# Side-chain changes in a minibinder against an LprI-like protein

The starting design is a 69-residue minibinder that lays two helices against a lysozyme inhibitor LprI-like N-terminal domain-containing protein from Halomonadaceae. The target sequence may represent a single domain.

Target: MKCISLPCRHVLAVGVLAGWVPAMLVQAQEAAPEPEASHPIEHKTDSCMEEGDWTTQAMHECAAQAHDDWEEEIQRLTMMLERVLGSEAREALSDAQEAWRSSRDADFAFISAYYAQLYRAELSGGTLGPLAEQLFRNAVLQDRANQLQRYLDALEELQAPSGELEMIPE

Starting design: RLSSESLNLFALLALEMIRRFKRALERIQKRRKKGGDKEAKKQVKPLYRQFRSIAQAFNSMARRERRKR

Modelled complex:
């Protein structure tokens, strides 16, 4: 029951926003993938917002916490990869992470400078600009965490039958 | 295909999505504060989740375009 009421006045308003977004995604893609298989951090963030009753302040605070959670997840995944990689690949991972941190900082600087300029000209006076900006920043971090998770998953698939982690590092 | 002209179009679309998200959320939160409209709260979560998904998709595409350069 997507329709909240039979007059569907609220559905029409939500439908305009939802129609605009799905229509754009349908133009580029038939349908956006359903994000039902969400990451535990996304679950934690949703719960954080629910506990804060979805007020604007709670949403901003929970999104800021999610930023830190994604940074920690990236560090955790890096450490897990370091434990299963040989020395040459481990050195390459260290180089990749250093390069990624530089890229992250550039992305954050771009997001802040570009969208703050446009936000203040158009959307100033609210607390919701910082929320939207934070969500774009969080997306950068989540994208890297997902990439590292894919590396780890792929490695585990190639080594599934062996006790690859039972050996002591040389 | 994401040329520099396509990236400019994506930036304009992202701004419009942000504008719509902020306006919709402001209207909902205002109705909650002034009128105690408890039904309005039900609209916040799906709006937030939709915008989060769009932000992720947009950033992934923008990063791919920069990497190709």
């Amino acid at each position: 029951m997507k329709c909240i009421s039979l007059p569907c006045r609220h559905v029409l308003a939500v439908g305009v926003l939802a129609g605009w977004v799905p229509a754009m995604l349908v133009q580029a893609q038939e349908a956006a993938p359903e994000p039902e298989a969400s990451h535990p951090i996304e679950h934690k963030t949703d719960s954080c917002m629910e506990e804060g009753d979805w007020t604007t302040q709670a949403m901003h605070e929970c999104a800021a916490q999610a930023h830190d959670d994604w940074e920690e997840e990236i560090q955790r995944l890096t450490m897990m990869l370091e434990r299963v990689l040989g020395s040459e690949a481990r050195e390459a991972l260290s180089d990749a992470q250093e390069a990624w941190r530089s890229s992250r900082d550039a992305d954050f600087a771009f997001i802040s400078a570009y969208y703050a300029q446009l936000y203040r000209a158009e959307l100033s006076g609210g607390t919701l600009g910082p929320l939207a900006e934070q969500l774009f920043r969080n997306a950068v971090l989540q994208d890297r965490a997902n990439q590292l998770q894919r590396y780890l998953d792929a490695l585990e698939e190639l080594q599934a039958p062996s006790g690859e982690l039972e050996m002591i590092p040389e | 295909r994401l040329s520099s002209e396509s990236l400019n179009l994506f930036a304009l679309l992202a701004l419009e999505m942000i504008r719509r998200f902020k306006r919709a959320l402001e209207r909902i939160q205002k109705r909650r504060k002034k009128g105690g409209d408890k039904e309005a709260k039900k609209q916040v979560k799906p709006l937030y989740r939709q915008f989060r998904s769009i932000a992720q998709a947009f950033n992934s595409m923008a990063r791919r375009e920069r990497r190709k350069r």

Binder Ile18, Phe21, Phe51, Ala55 and Phe58 cover a hydrophobic patch formed by target Leu131, Ala132, Leu135 and Phe136. Binder Val44 and Tyr48 rest on target Trp54 and Met59, and basic side chains pair with surrounding target carboxylates. All structures and binding effects described here are computed, and none has been tested by experiment.

Each mutant is compared with the parent sequence, meaning the best design at that point. Changed residues are always the binder's.

## Valine 44 to leucine

Val44, in the second helix, packs against target Trp54 and Met59. Following the change to leucine, the complex is predicted to be less stable. The mutant has no reliable pose, so its contacts are unknown; the longer side chain may fit this spot poorly. Valine stays.

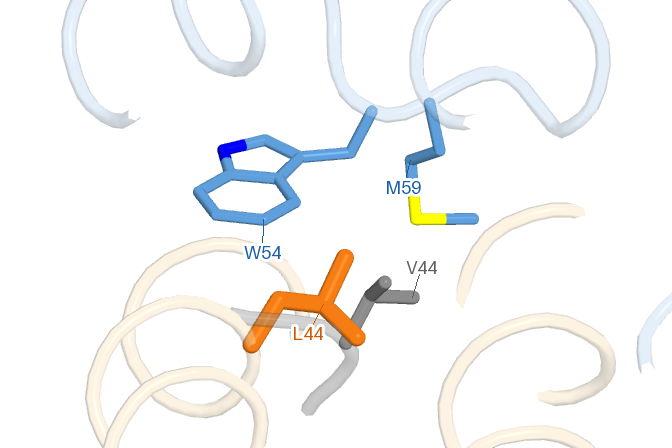
Valine 44 to leucine beside target Trp54 and Met59, with the old side chain gray, the new one orange and target residues blue. Here and below, any dashes link polar atoms that lie close in one sampled model; the text goes by what most predictions agree on, which may be fewer bonds.

## Isoleucine 18 to leucine, phenylalanine 51 to valine, alanine 55 to methionine

All three original residues touch target Phe136, and Phe51 also meets Ala132 and Leu135. This mutant's modeled binding is much weaker than that of the parent sequence, and its placement is uncertain. Losing the central aromatic ring could leave a cavity, but the changes cannot be separated, and none is kept.

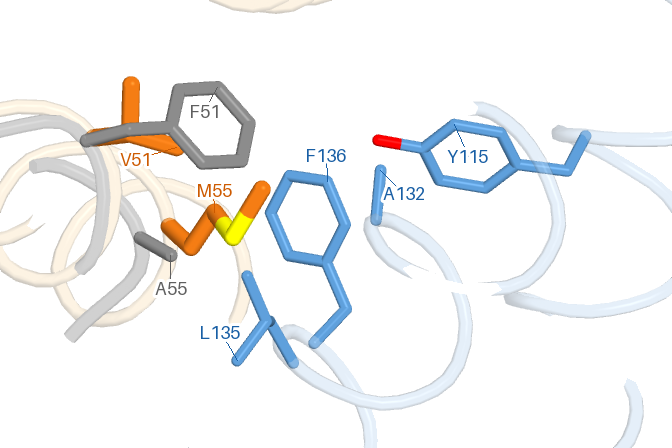
Phenylalanine 51 to valine and alanine 55 to methionine, with target Tyr115, Ala132, Leu135 and Phe136.

## Glutamine 29 to aspartate

Gln29, in the first helix, hydrogen-bonds to target Thr56 and the backbone of target Trp54. Predicted affinity declines sharply with aspartate, and no dependable pose emerges. Aspartate is shorter, cannot donate a side-chain hydrogen bond and adds negative charge near an acidic loop, any of which could explain the loss. Glutamine stays.

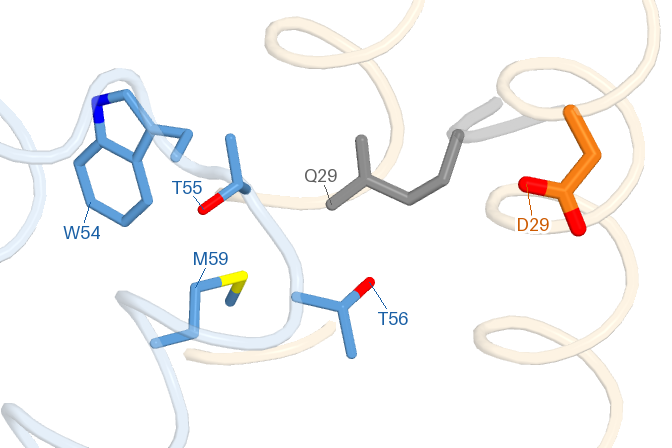
Glutamine 29 to aspartate, laid onto the parent pose, with target Trp54, Thr55, Thr56 and Met59.

## Serine 3 to asparagine, valine 44 to leucine

Ser3 has no persistent target contact, while Val44 sits on target Trp54 and Met59. On this prediction, the pair would weaken binding. The pose is unresolved, but Leu44 alone gives a similar result and is probably responsible. Both changes are dropped.

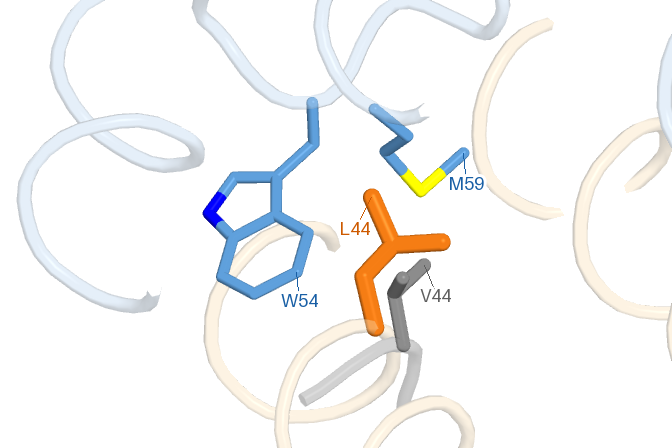
Valine 44 to leucine in the double mutant, with target Trp54 and Met59.

## Glutamine 43 to arginine, lysine 45 to phenylalanine, phenylalanine 51 to proline

Gln43 makes no lasting contact, Lys45 lies against target Trp54, and Phe51 covers the hydrophobic patch. Following these changes, the modeled complex is far less stable and has no trustworthy pose. Proline removes a ring and tends to break helices, making it a plausible cause, although Phe45 may also contribute. The parent sequence stands.

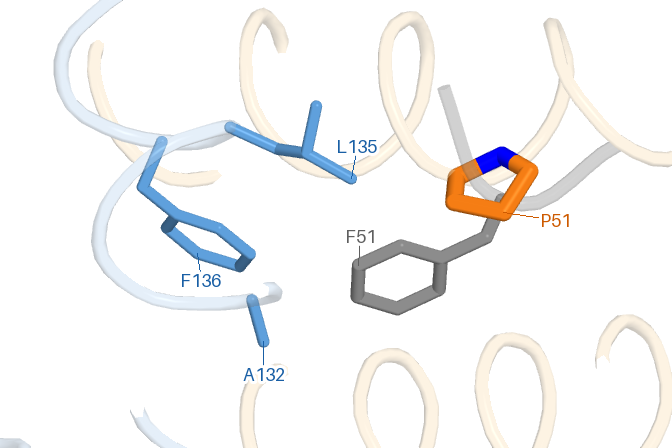
Phenylalanine 51 to proline, with target Ala132, Leu135 and Phe136.

## Isoleucine 18 to tyrosine, arginine 19 to tyrosine, arginine 52 to histidine

Ile18 touches target Phe136. Arg19 meets target Leu123 and forms a salt bridge with Glu122, while Arg52 bridges target Glu42 and Asp46. The mutant's computed binding is much weaker than the parent's, and it cannot be placed reliably. Giving up both arginines' ion pairs or crowding the patch with Tyr18 could each be costly. None is retained.

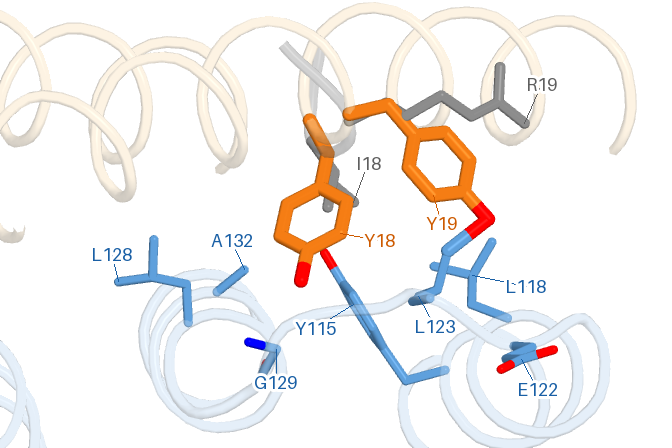
Isoleucine 18 and arginine 19 to tyrosine, with nearby target residues including Tyr115, Glu122, Leu123 and Ala132.

## Glutamate 16 to aspartate, glutamate 26 to alanine, serine 53 to threonine

Glu16 has no regular target partner, Glu26 leans on target Leu128, and Ser53 grazes target Pro35. Expected affinity falls steeply, and the pose is left in doubt. These sparse contacts do not explain so large a loss, though aspartate and threonine are both relatively poor helix formers. The changes are discarded.

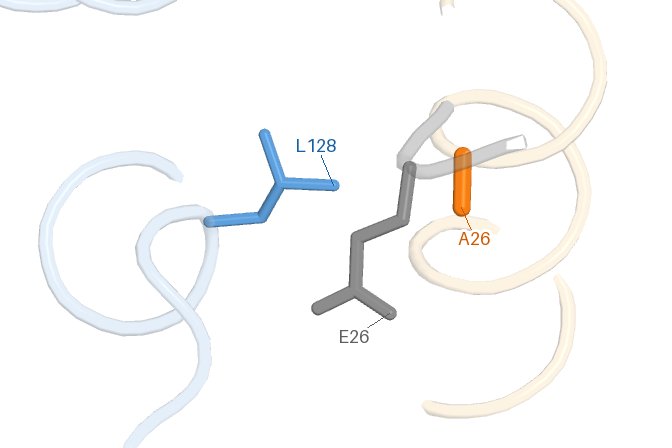
Glutamate 26 to alanine, with target Leu128.

## Asparagine 59 to valine

Asn59, in the second helix, hydrogen-bonds to the backbone of target Phe136 and touches Ala139. On this prediction, valine would strengthen binding.

Val59 packs against target Phe136, Ala139, Val140 and Asp143. The binder shifts, bringing its Ala11 onto target Phe110, its Ala14 onto Phe136, and its Leu15 from Leu118 to Tyr114. Extending the nonpolar contact apparently outweighs the lost hydrogen bond. This mutant becomes the parent sequence.

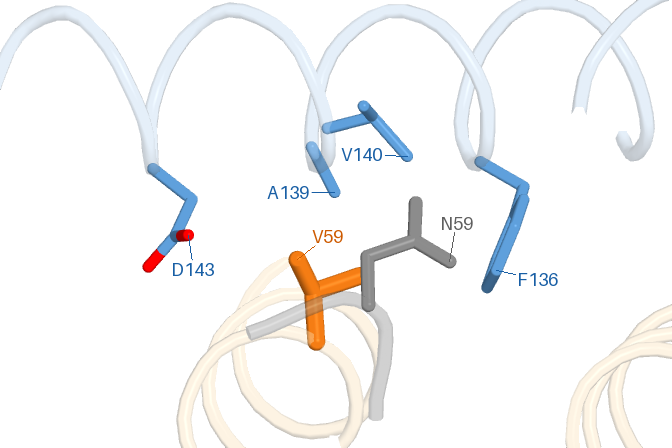
Asparagine 59 to valine, with target Phe136, Ala139, Val140 and Asp143.

## Leucine 12 to arginine, serine 60 to glutamate

Leu12 has no steady partner, and Ser60 only brushes target Asp143. Following both changes, the complex is predicted to be about equally stable.

Arg12 also finds no partner, and Glu60 lies near the like-charged target Asp143. In a shifted pose, binder Arg49 gains a backbone hydrogen bond to target Pro35, while binder Lys45 loses a salt bridge to target Glu50. These effects may offset each other. Neither change is kept.

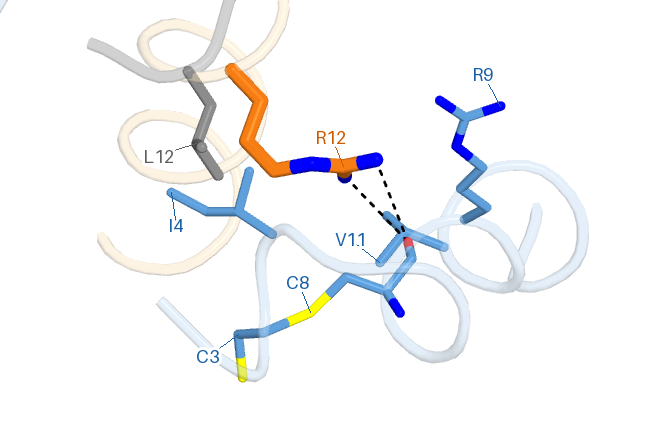
Leucine 12 to arginine, with the parent laid onto the new pose near target Cys3, Ile4, Cys8, Arg9 and Val11.

## Phenylalanine 10 to leucine, phenylalanine 58 to methionine

In the current parent, Phe10 touches target Asp107 and Phe136, and Phe58 also touches Phe136. The double mutant's modeled binding is on par with the parent's.

The pose moves, and the Lys45 bridge to target Glu50 is again lost. Leu10 just reaches target Met24, while Met58 contacts both Met24 and Phe136, suggesting that flexible nonpolar groups can replace these rings. The parent sequence is unchanged.

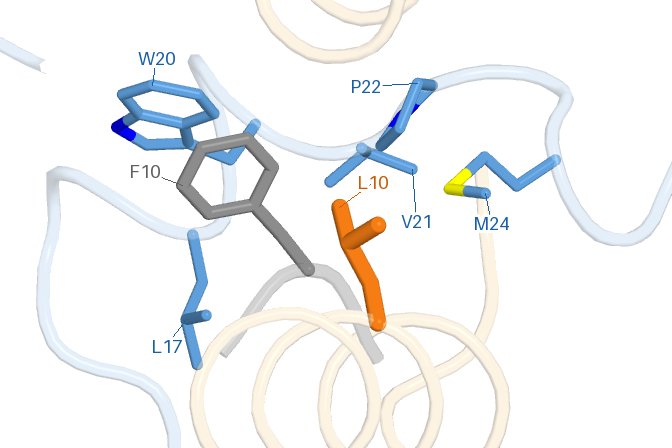
Phenylalanine 10 to leucine, with the parent laid onto the new pose near target Leu17, Trp20, Val21, Pro22 and Met24.

## Alanine 14 to lysine

Ala14, in the first helix, touches target Phe136. Predicted affinity shows no real departure from that of the parent sequence.

Lys14 makes no stable contact. As the binder shifts, its Ile18 trades target Ala132 for Tyr114, its Ala11 leaves Phe110, and its Lys45 leaves Glu50. The interface seems to accommodate lysine without benefit, and the change is not adopted here.

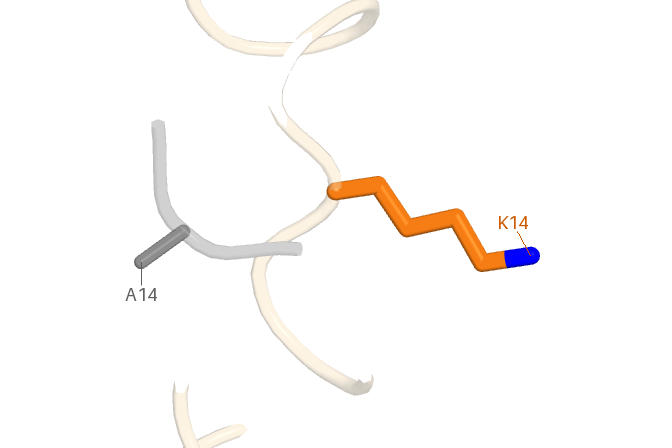
Alanine 14 to lysine, with the parent laid onto the new pose and no target residue near enough to draw.

## Serine 53 to alanine, isoleucine 54 to threonine, glutamine 56 to leucine

Ser53 now has no consistent contact, Ile54 packs against target Trp20, and Gln56 hydrogen-bonds to target Glu42 and Gln142. On this prediction, the three changes together would make binding stronger.

In the adjusted pose, Ala53 remains free, Thr54 skims target Ala28, and Leu56 lies against target Gln142 and Asp143. Alanine and leucine favor helices, and leucine may extend the packing beside binder Val59, but no single change can be credited. All three enter the parent sequence.

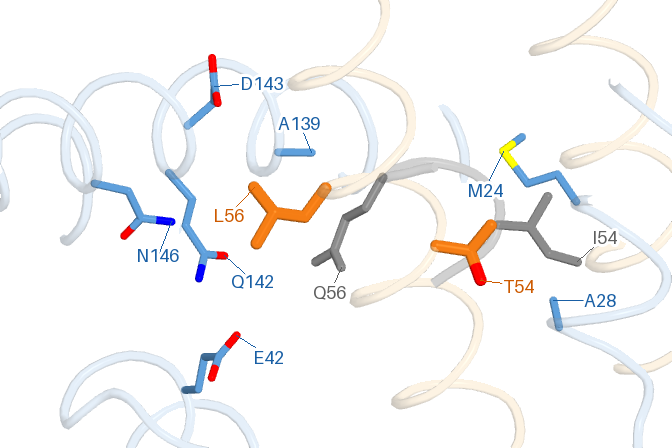
Isoleucine 54 to threonine and glutamine 56 to leucine, with target residues including Met24, Ala28, Glu42, Gln142 and Asp143.

## Tyrosine 48 to isoleucine, alanine 55 to methionine

Tyr48 spans target Met49, Trp54, Met59 and Leu135, and Ala55 touches target Phe136. Following these changes, the computed complex is about as stable as before.

Ile48 keeps only the two target methionines, Met55 stays on Phe136, and binder Leu25 gains contact with target Met59. The added nonpolar packing may compensate for the lost ring. Neither change is carried forward.

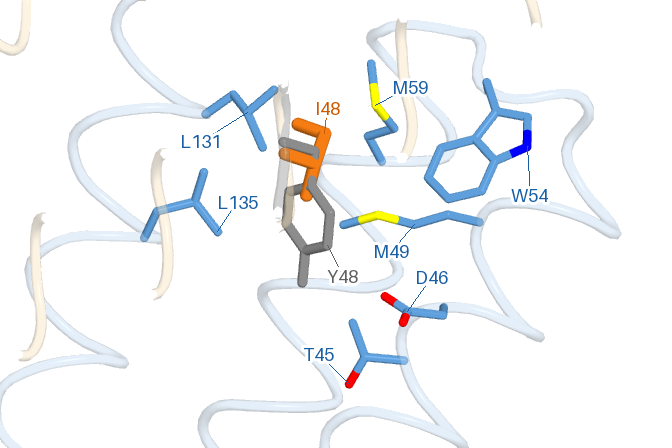
Tyrosine 48 to isoleucine, with target residues including Met49, Trp54, Met59 and Leu135.

## Alanine 14 to lysine, lysine 22 to glutamate

Ala14 touches target Phe136, while Lys22 hydrogen-bonds to target Ser124 and rests on Leu128. This mutant's predicted binding is stronger than that of the parent sequence.

Lys14 packs on target Phe136. Glu22 meets target Pro130 and Ala132 and hydrogen-bonds to the backbone of Leu131 and Ala132, while binder Leu25 and Glu26 release Leu128. These amides begin a target helix, where a carboxylate makes a natural cap. Lys14 alone is neutral in an earlier parent, so Glu22 is the likelier source of the gain, though it is not tested alone. Both changes are kept.

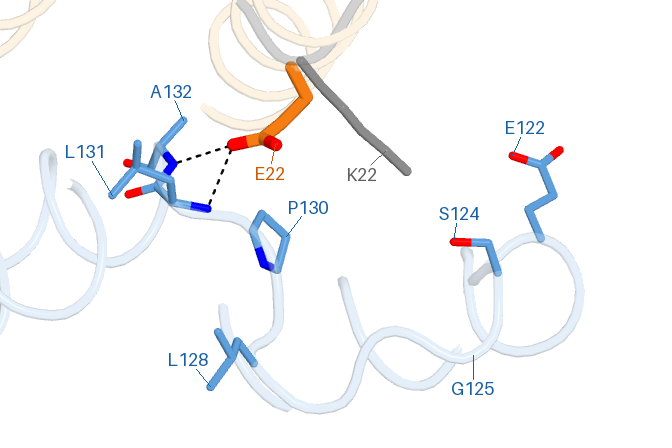
Lysine 22 to glutamate, with target residues including Ser124, Leu128, Pro130, Leu131 and Ala132.

## Phenylalanine 10 to leucine, valine 44 to leucine, lysine 45 to leucine

Phe10 now lacks a steady contact, and Val44 sits on target Trp54 and Met59. Lys45 lies along target Trp54 and forms a salt bridge with Glu34. Expected affinity drops far below the parent's.

Leu10 reaches target Phe136, Leu44 loses Met59, and Leu45 meets Trp54 and Asp46 without an ion pair. The pose shifts, breaking hydrogen bonds from binder Glu22 and Arg32 to the backbone of target Ala132 and Trp54, respectively. Either leucine near Trp54 could be responsible. None of the changes is kept.

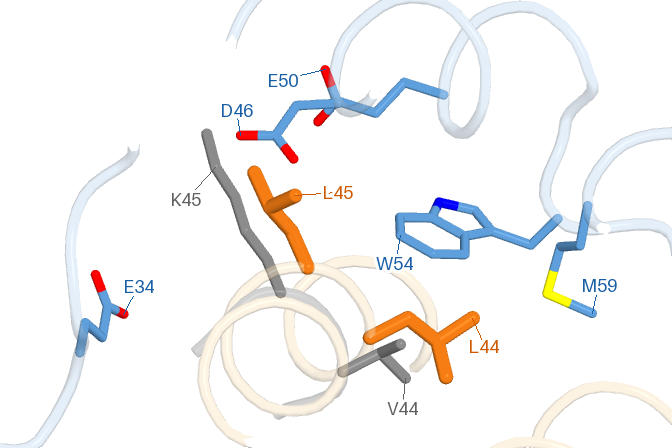
Valine 44 and lysine 45 to leucine, with target Glu34, Asp46, Glu50, Trp54 and Met59.

## Lysine 45 to leucine

Here only Lys45, which contacts target Trp54 and Glu34, is changed. On this prediction, leucine would make binding much weaker.

Leu45 again sits against target Trp54 and Asp46, the binder moves, and the same two backbone hydrogen bonds disappear. This change alone could therefore account for the preceding result. Leucine can cover the tryptophan but offers no charge to the surrounding carboxylates, which probably explains the loss. Lysine stays.

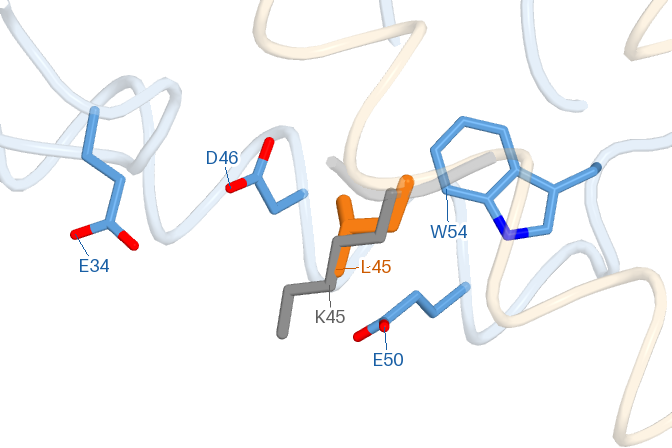
Lysine 45 to leucine, with target Glu34, Asp46, Glu50 and Trp54.

## Alanine 55 to asparagine

Ala55, in the second helix, faces target Phe136. Following the change to asparagine, the modeled complex is less stable.

Asn55 still touches target Phe136, but binder Phe51 loses that contact. Binder Glu22 loses its hydrogen bond to target Ala132, and binder Met61 leaves target Trp20, despite renewed packing on target Leu128. Because methionine is tolerated here alongside Ile48, polarity or poor helix propensity is a likelier cause than size. Alanine stays.

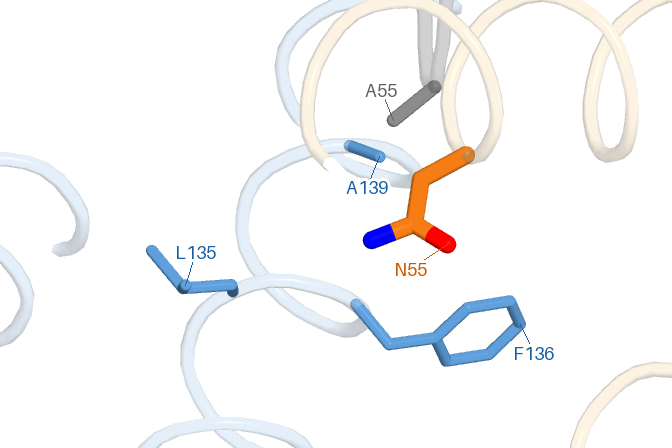
Alanine 55 to asparagine, with target Leu135, Phe136 and Ala139.

## The final design and what the predictions favor

The best design carries Lys14, Glu22, Ala53, Thr54, Leu56 and Val59. It is predicted to bind far better than the starting design, with a confidently modeled interface.

Final design: RLSSESLNLFALLKLEMIRRFERALERIQKRRKKGGDKEAKKQVKPLYRQFRATALAFVSMARRERRKR

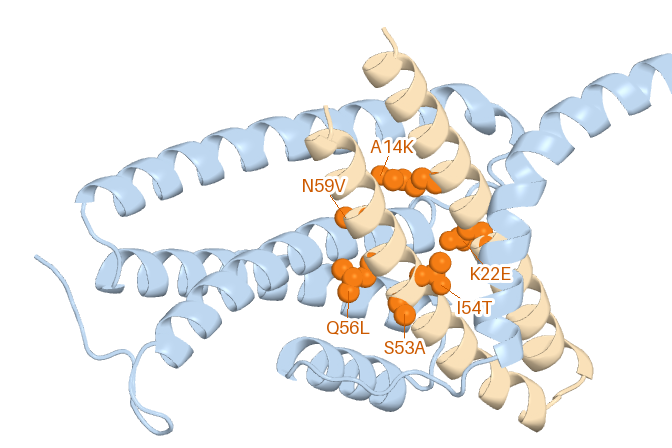
The final complex, with the target pale blue, the binder pale orange and side chains that differ from the start as orange spheres.

The predictions favor a nonpolar center over target Leu131, Ala132, Leu135 and Phe136, supplied by binder Ile18, Phe21, Phe51, Ala55 and Phe58 and extended by Val59, with Leu56 alongside. Positions 55 and 59 both prefer a nonpolar side chain to asparagine. Both mutants that replace Phe51 fare badly, although each carries other changes. Positions 10, 48 and 58 tolerate non-aromatic hydrophobic residues in the combinations tried.

Around target Trp54, the models favor a compact valine at binder position 44, glutamine for hydrogen bonding at 29 and a positive lysine at 45. Binder Arg32, Lys41, Arg49, Arg52, Arg63 and Arg66 also pair with target carboxylates, though none is tested individually. Position 22 instead appears to suit a glutamate that caps a target helix. The changes the predictions most clearly disfavor are aspartate at 29, leucine at 44 or 45, and asparagine at 55.